# Fitting a minibinder to a winged helix-turn-helix regulator

The surface this binder covers is mostly helical: a long, leucine-rich stretch dotted with charged side chains, plus a smaller patch near the start of the chain. It belongs to a bacterial winged helix-turn-helix transcriptional regulator, and the 76-residue minibinder lays two helices against it.

Target sequence: MLARTLSAIGEPHRLRMLEALREGPQSVATLSAVAGIAQPQTSKHLRVLRDAGLVGVTPDGQRRLYALCAEPLRELDEWLERYRTVLEANYARLEALLARDDDDRNASPTPQKKERTRDLQADSRTRR

Starting binder: QDEEYRRLAKRHERIQKKIANRLKSSNGSKDLPKAAALAKADFPMGEMFWQLRKIVRRLLEGVDSKKKKKKKKKKQ

Co-folded model of the target and the binder:
């Protein structure tokens, strides 16, 4: 589901169509004009968007109107928020590791090779 | 949202600068494997993430604006 949503949004014509659908339900003819492509191509793109759950279609007398479905976008936004939280936590962890590394370098005068054999001493965290 | 991205970008730049300084100041430091693993932090993925989030939120704003207009009309 997430990969299909990302793939569907990543194409420039489809993104233009989605932008137009922010204004309300639109016909294939209107979406074709906004995207600047022929109606057969527009219908193919609309199928990709519908398969991703990003648009719905309803009959309107003569033809179909396509409307933006917010649900996959909300799910994606929620996923992106969780990822942002993980990213910030990773930066905090990285900063902490670099700070401990600074302390170890200031306190450790020994050449690299000898220290490998004394790993029992290296298991200490922030003992200072 | 662009402010959050700028904060993360500055934070990432500082971390990369610290890693680079350690690589220059000590050839073969025992902390290089940790620093190398830390240098794999997902900032390039984070940049794509922020561009994607801007697109998603722009699309959602259209939907939310129609909700607010409908609610406002009903109150009048």
């Amino acid at each position: 589901m997430l990969a299909r949503t990302l793939s569907a949004i990543g194409e420039p014509h489809r993104l233009r169509m989605l932008e137009a659908l922010r204004e309300g339900p639109q016909s294939v003819a209107t979406l074709s004009a906004v995207a600047g492509i022929a109606q057969p191509q527009t219908s193919k793109h609309l199928r990709v968007l519908r398969d991703a759950g990003l648009v719905g279609v309803t009959p309107d007398g003569q033809r179909r109107l396509y409307a933006l479905c917010a649900e996959p976008l909300r799910e994606l936004d929620e996923w992106l928020e969780r990822y942002r939280t993980v990213l910030e936590a990773n930066y905090a962890r990285l900063e902490a590791l670099l700070a401990r590394d600074d302390d170890d370098r200031n306190a450790s005068p020994t050449p690299q090779k000898k220290e490998r054999t004394r790993d029992l001493q290296a298991d200490s965290r922030t003992r200072r | 949202q662009d402010e959050e991205y700028r904060r993360l970008a500055k934070r990432h730049e500082r971390i990369q600068k610290k890693i680079a300084n350690r690589l220059k100041s000590s050839n073969g430091s025992k902390d290089l494997p940790k620093a190398a693993a830390l240098a794999k932090a997902d900032f390039p993925m984070g940049e794509m993430f922020w561009q994607l989030r801007k697109i998603v939120r722009r699309l959602l704003e259209g939907v939310d604006s129609k909700k607010k207009k409908k609610k406002k009309k009903k109150k009048q």

All structures and outcomes here are model predictions, untested by experiment. Swaps always refer to the binder, and each design is compared with the current lead, which at first is the starting binder.

## 1. What do D42E and R53H do?

In the binder's second helix, D42 grazes target Y83, while R53 forms salt bridges with target D77 and E81. Predicted binding is about the same. E42 hydrogen-bonds to target Y83 and H53 to target D77, and binder R57 picks up the bridge to target E81, perhaps offsetting the loss.

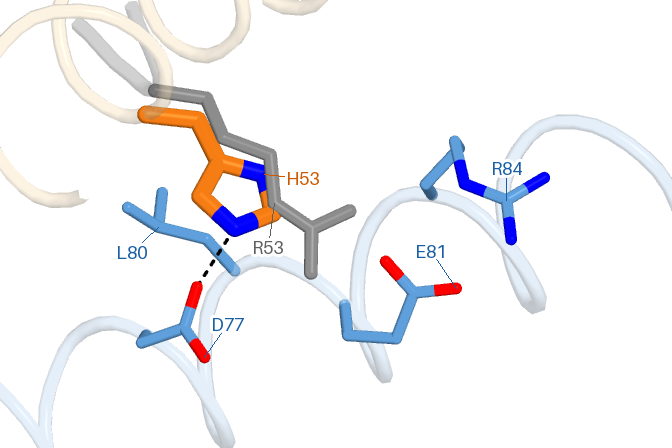
R53H near target D77, L80, E81 and R84, with the old side chain gray, the new one orange and target residues blue. In every panel, a dashed line is a polar contact in that particular model; the text goes by what most predictions agree on, which may be fewer bonds.

## 2. How does K66S affect the complex?

Binder K66, late in the second helix, only brushes target G24. The swap is predicted to leave stability much as it was. Serine is just as peripheral, so there is probably little to gain or lose.

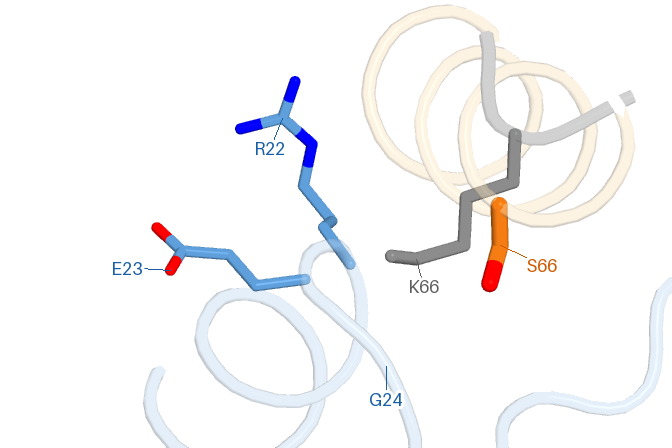
K66S near target R22, E23 and G24.

## 3. What follows from D31E and I55Y?

Binder loop residue D31 skims target R105, and I55 rests on target L15. No real change in binding is predicted. E31 finds no steady partner, while Y55 keeps the leucine contact, suggesting room for a ring without any reward for it.

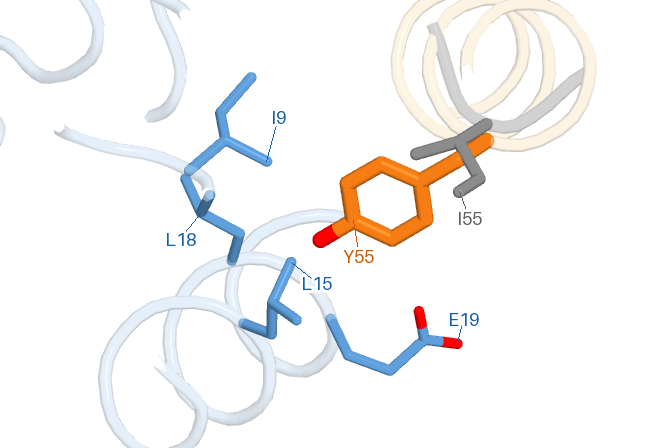
I55Y near target L15, L18 and E19.

## 4. How do L59P and V63I fare?

Binder L59 nestles among target L18, E19, R22 and L73, and V63 meets target L68 and A70. The pair is predicted to destabilize the complex. P59 loses target R22 and I63 loses target A70. Proline, lacking a backbone NH, may also strain the helix, though either swap could be responsible.

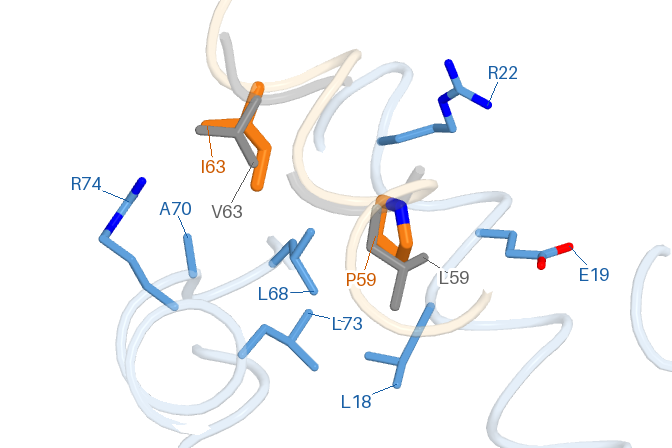
L59P and V63I near target L18, E19, R22, L68, A70 and L73.

## 5. What happens with R22K and D31K?

Binder R22, in the first helix, forms salt bridges with target D101 and D102 and hydrogen-bonds to the backbone of target L98. Binder D31 lies at the fringe, by target R105. Predicted affinity hardly moves. K22 gives up the hydrogen bond but keeps the bridges, which may matter more, and K31 has no lasting contact.

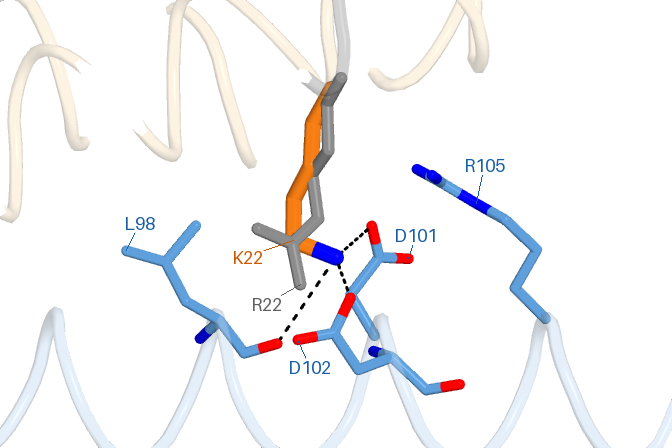
R22K near target L98, D101, D102 and R105.

## 6. Where do L59I and K66E lead?

Binder L59 sits against target L18, E19, R22 and L73, while K66 grazes target G24. This design is predicted to bind about as well as the current lead. I59 trades target L18 for L68, apparently an adequate nonpolar substitute, and E66 stays at the edge.

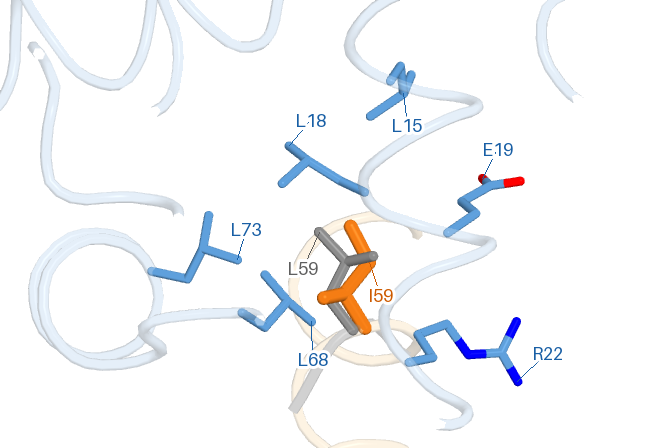
L59I near target L18, E19, R22, L68 and L73.

## 7. What comes of L8I and K30Y?

Binder L8 leans on target E88, and loop residue K30 has no steady partner. The complex is predicted to be about equally stable. I8 adds target R84 and Y30 just reaches target D101, but neither seems to bury enough surface to matter.

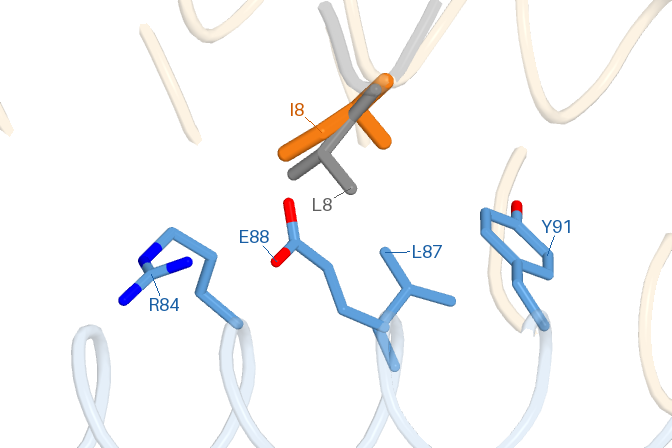
L8I near target R84, L87, E88 and Y91.

## 8. What is the effect of L32W and L38F?

Early in the binder's second helix, L32 makes no lasting contact, while L38 lies against target L97 and L98. Together the swaps are predicted to improve binding, and this becomes the current lead. W32 covers target L97, L98 and D101, and F38 settles on target Y91 and L94. The rings plausibly bury more of this hydrophobic strip, though their contributions cannot be separated.

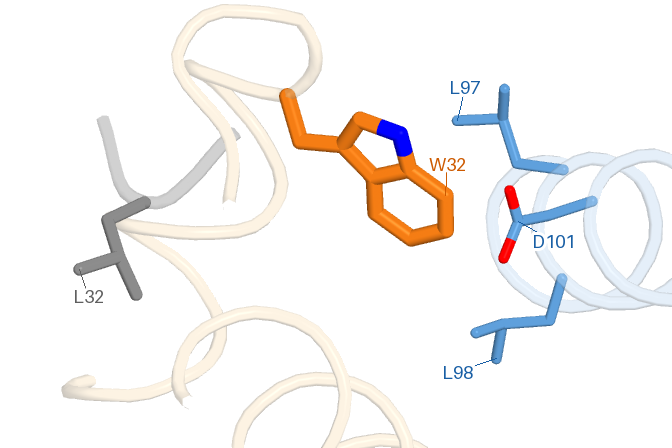
L32W near target L97, L98 and D101, with the old binder laid onto the new pose.

## 9. How about W32I with G62E?

Binder W32 spans target L97, L98 and D101, and G62 barely reaches target R22. The design is predicted to bind more weakly. I32 retains only target D101, while E62 presses against target R22. Uncovering the leucines is a likely cost, but the glutamate may contribute.

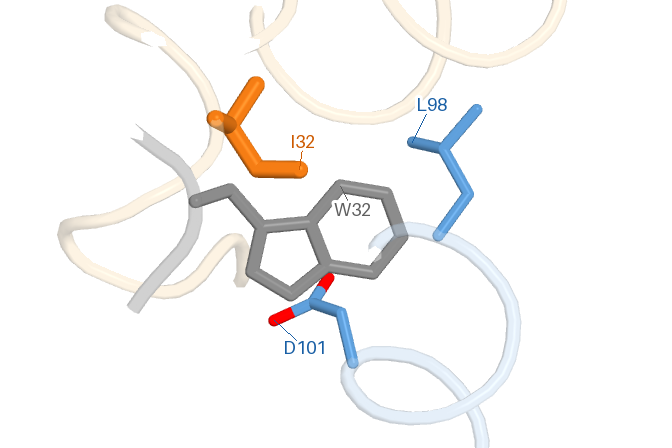
W32I near target L98 and D101, with the old binder laid onto the new pose.

## 10. What do K18F and R22I change?

Binder K18 and R22 both touch target L98, and the arginine also pairs with target D101 and D102. The swaps are predicted to impair binding severely. No reliable pose emerges, so the new contacts are unknown. Removing positive charge near the target's aspartates is one possible cause.

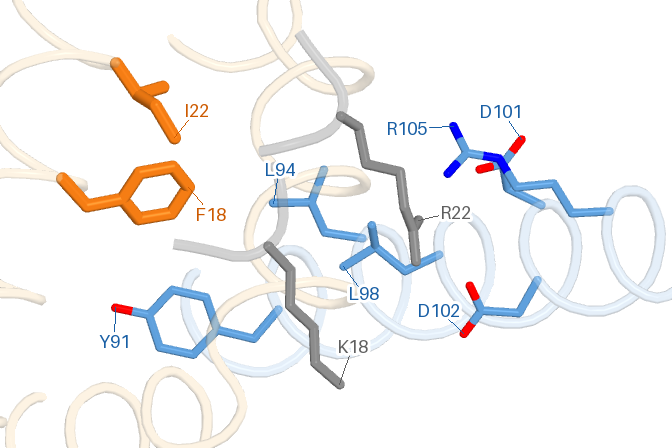
R22I and K18F, laid onto the earlier pose, near target L98, D101 and D102.

## 11. How does the binder take R11E and R22M?

Binder R11 lies on target Y91 and pairs with target E95, while binder R22 pairs with target D101 and D102. This design is predicted to bind far worse, and its placement is uncertain. Methionine cannot form salt bridges, and E11 could repel target E95, so either might be to blame.

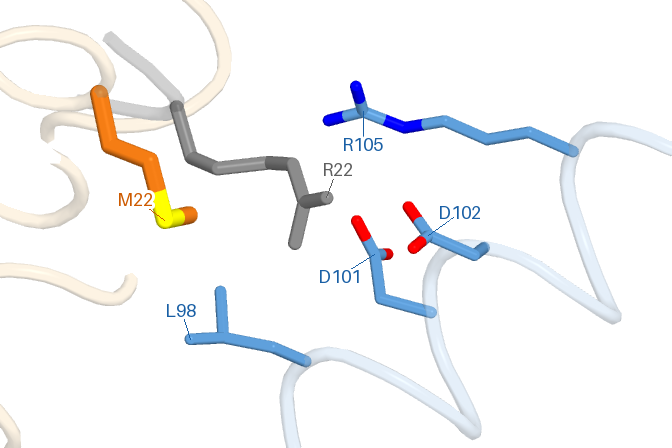
R22M, laid onto the earlier pose, near target L98, D101, D102 and R105.

## 12. What results from I15Y and L59K?

Binder I15 fits against target Y91, L94 and E95, and L59 against target L18, R22 and L73. The pair is predicted to destabilize the complex greatly, leaving no trustworthy pose. Tyrosine may crowd its site, or lysine may bring a charge among leucines.

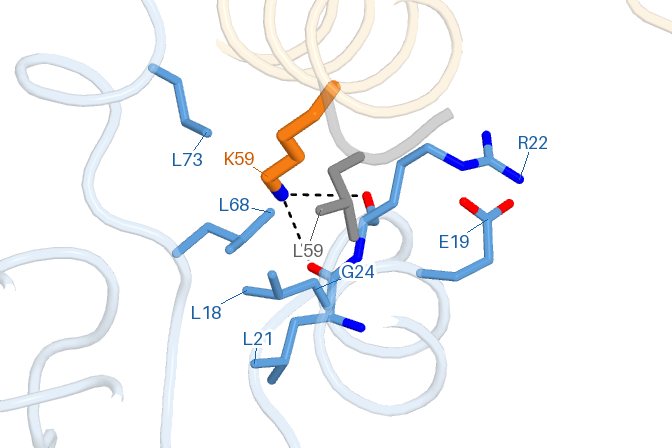
L59K near target L18, E19, R22, L68 and L73.

## 13. What about I55L and K67R?

Binder I55 contacts target L15, and K67 sits near the similarly charged target R74. Predicted binding holds level. L55 keeps the same partner and R67 has none, as might be expected of such conservative swaps.

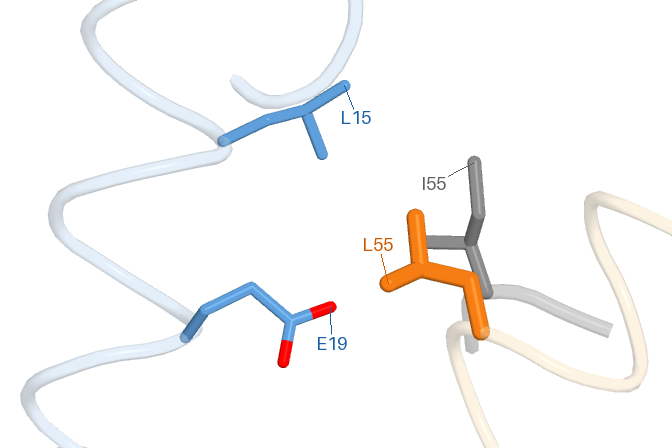
I55L near target L15 and E19.

## 14. What does D42L do?

In the current lead, binder D42 has no consistent target contact. With leucine, the binder is predicted to bind more tightly, and the swap is kept. L42 lies against target N90 and Y91. Since glutamate made no difference in design 1, albeit in a different background, nonpolar surface probably explains the gain.

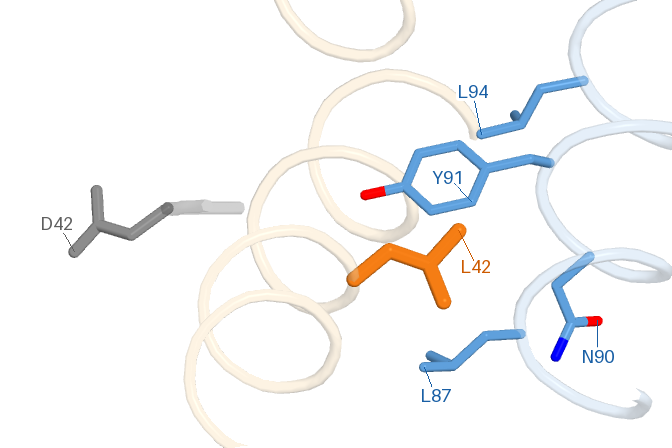
D42L near target L87, N90, Y91 and L94, with the old binder laid onto the new pose.

## 15. How do G46L and F49L play out?

Binder G46 scarcely touches target L87, while F49 covers target L80, Y83, R84 and L87. The swaps are predicted to stabilize the complex, and both enter the current lead. L46 now packs against target L87, and L49 keeps the ring's other partners. The leucines may share this surface more snugly, and replacing glycine may steady the helix, but neither is tested alone.

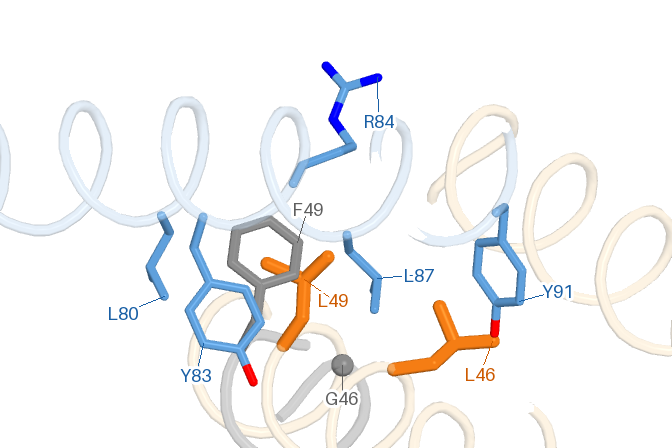
F49L and G46L near target L80, Y83, R84 and L87.

## 16. What does R22K do alone?

Binder R22 holds target D101 and D102 and the backbone of target L98. Predicted binding is essentially unchanged. Lysine again keeps the salt bridges without the backbone hydrogen bond, suggesting that bond is dispensable.

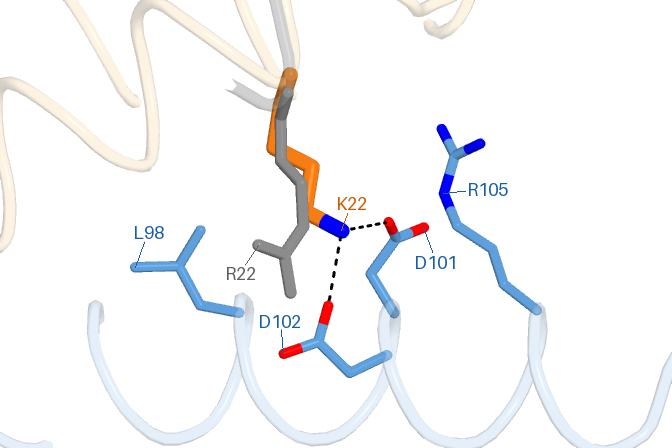
R22K near target L98, D101, D102 and R105.

## 17. What happens with I15M and F43M?

Binder I15 meets target Y91, L94 and E95, and F43 brushes target Y91. The design is predicted to bind worse. M15 keeps those partners and adds target L98, while M43 makes no steady contact. The contacts offer no clear explanation.

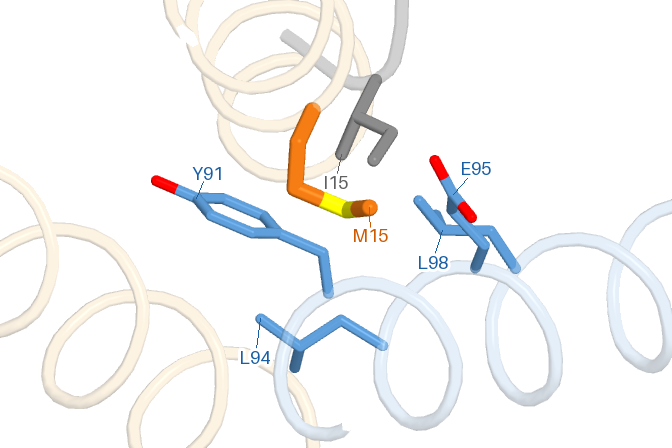
I15M near target Y91, L94, E95 and L98.

## 18. What is the effect of R22E?

Binder R22 faces target D101 and D102, forming salt bridges, with target R105 nearby. The swap is predicted to impair binding sharply. E22 loses the bridges and the contact with target L98, and puts negative charge beside target D102. With lysine tolerated, and isoleucine and methionine appearing only in much poorer designs, positive charge looks like the requirement.

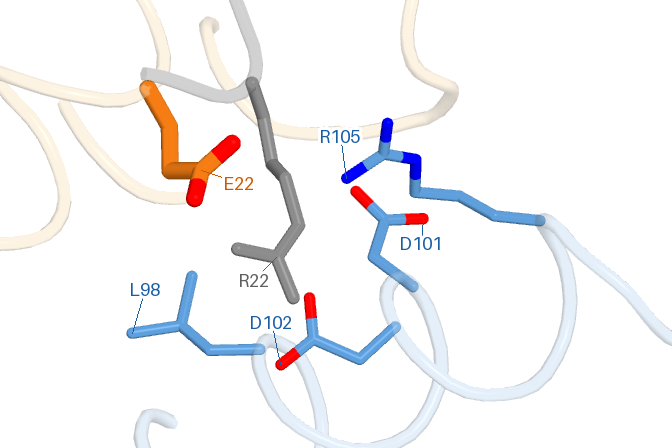
R22E near target L98, D101, D102 and R105.

## What does this target want from a binder?

The best overall is design 15, which carries L32W, L38F, D42L, G46L and F49L and is predicted to bind far better than the starting binder.

Final binder: QDEEYRRLAKRHERIQKKIANRLKSSNGSKDWPKAAAFAKALFPMLEMLWQLRKIVRRLLEGVDSKKKKKKKKKKQ

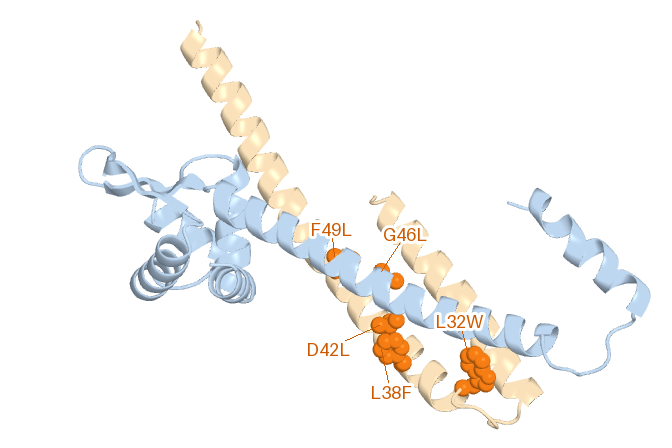
The final complex, with the target pale blue, the binder pale orange and side chains that differ from the start as orange spheres.

The predictions favor nonpolar coverage of the target's helical face from L80 to L98: aromatic rings at binder positions 32 and 38, and leucines at 42, 46 and 49. Of these, only L42 shows its benefit in isolation. They also favor arginine or lysine at binder position 22, opposite target D101 and D102.

Binder position 59 appears to suit leucine or isoleucine, and position 15 is best left as isoleucine. Binder L52, V56 and L60 extend the modelled hydrophobic contact, though they are never varied. Binder positions 31, 55 and 66 tolerate the alternatives tried.

The clearest thing to avoid is negative charge at binder position 22. On the weaker evidence of paired swaps, the predictions also discourage uncharged residues there, glutamate at 11, proline or lysine at 59, and shrinking the tryptophan at 32.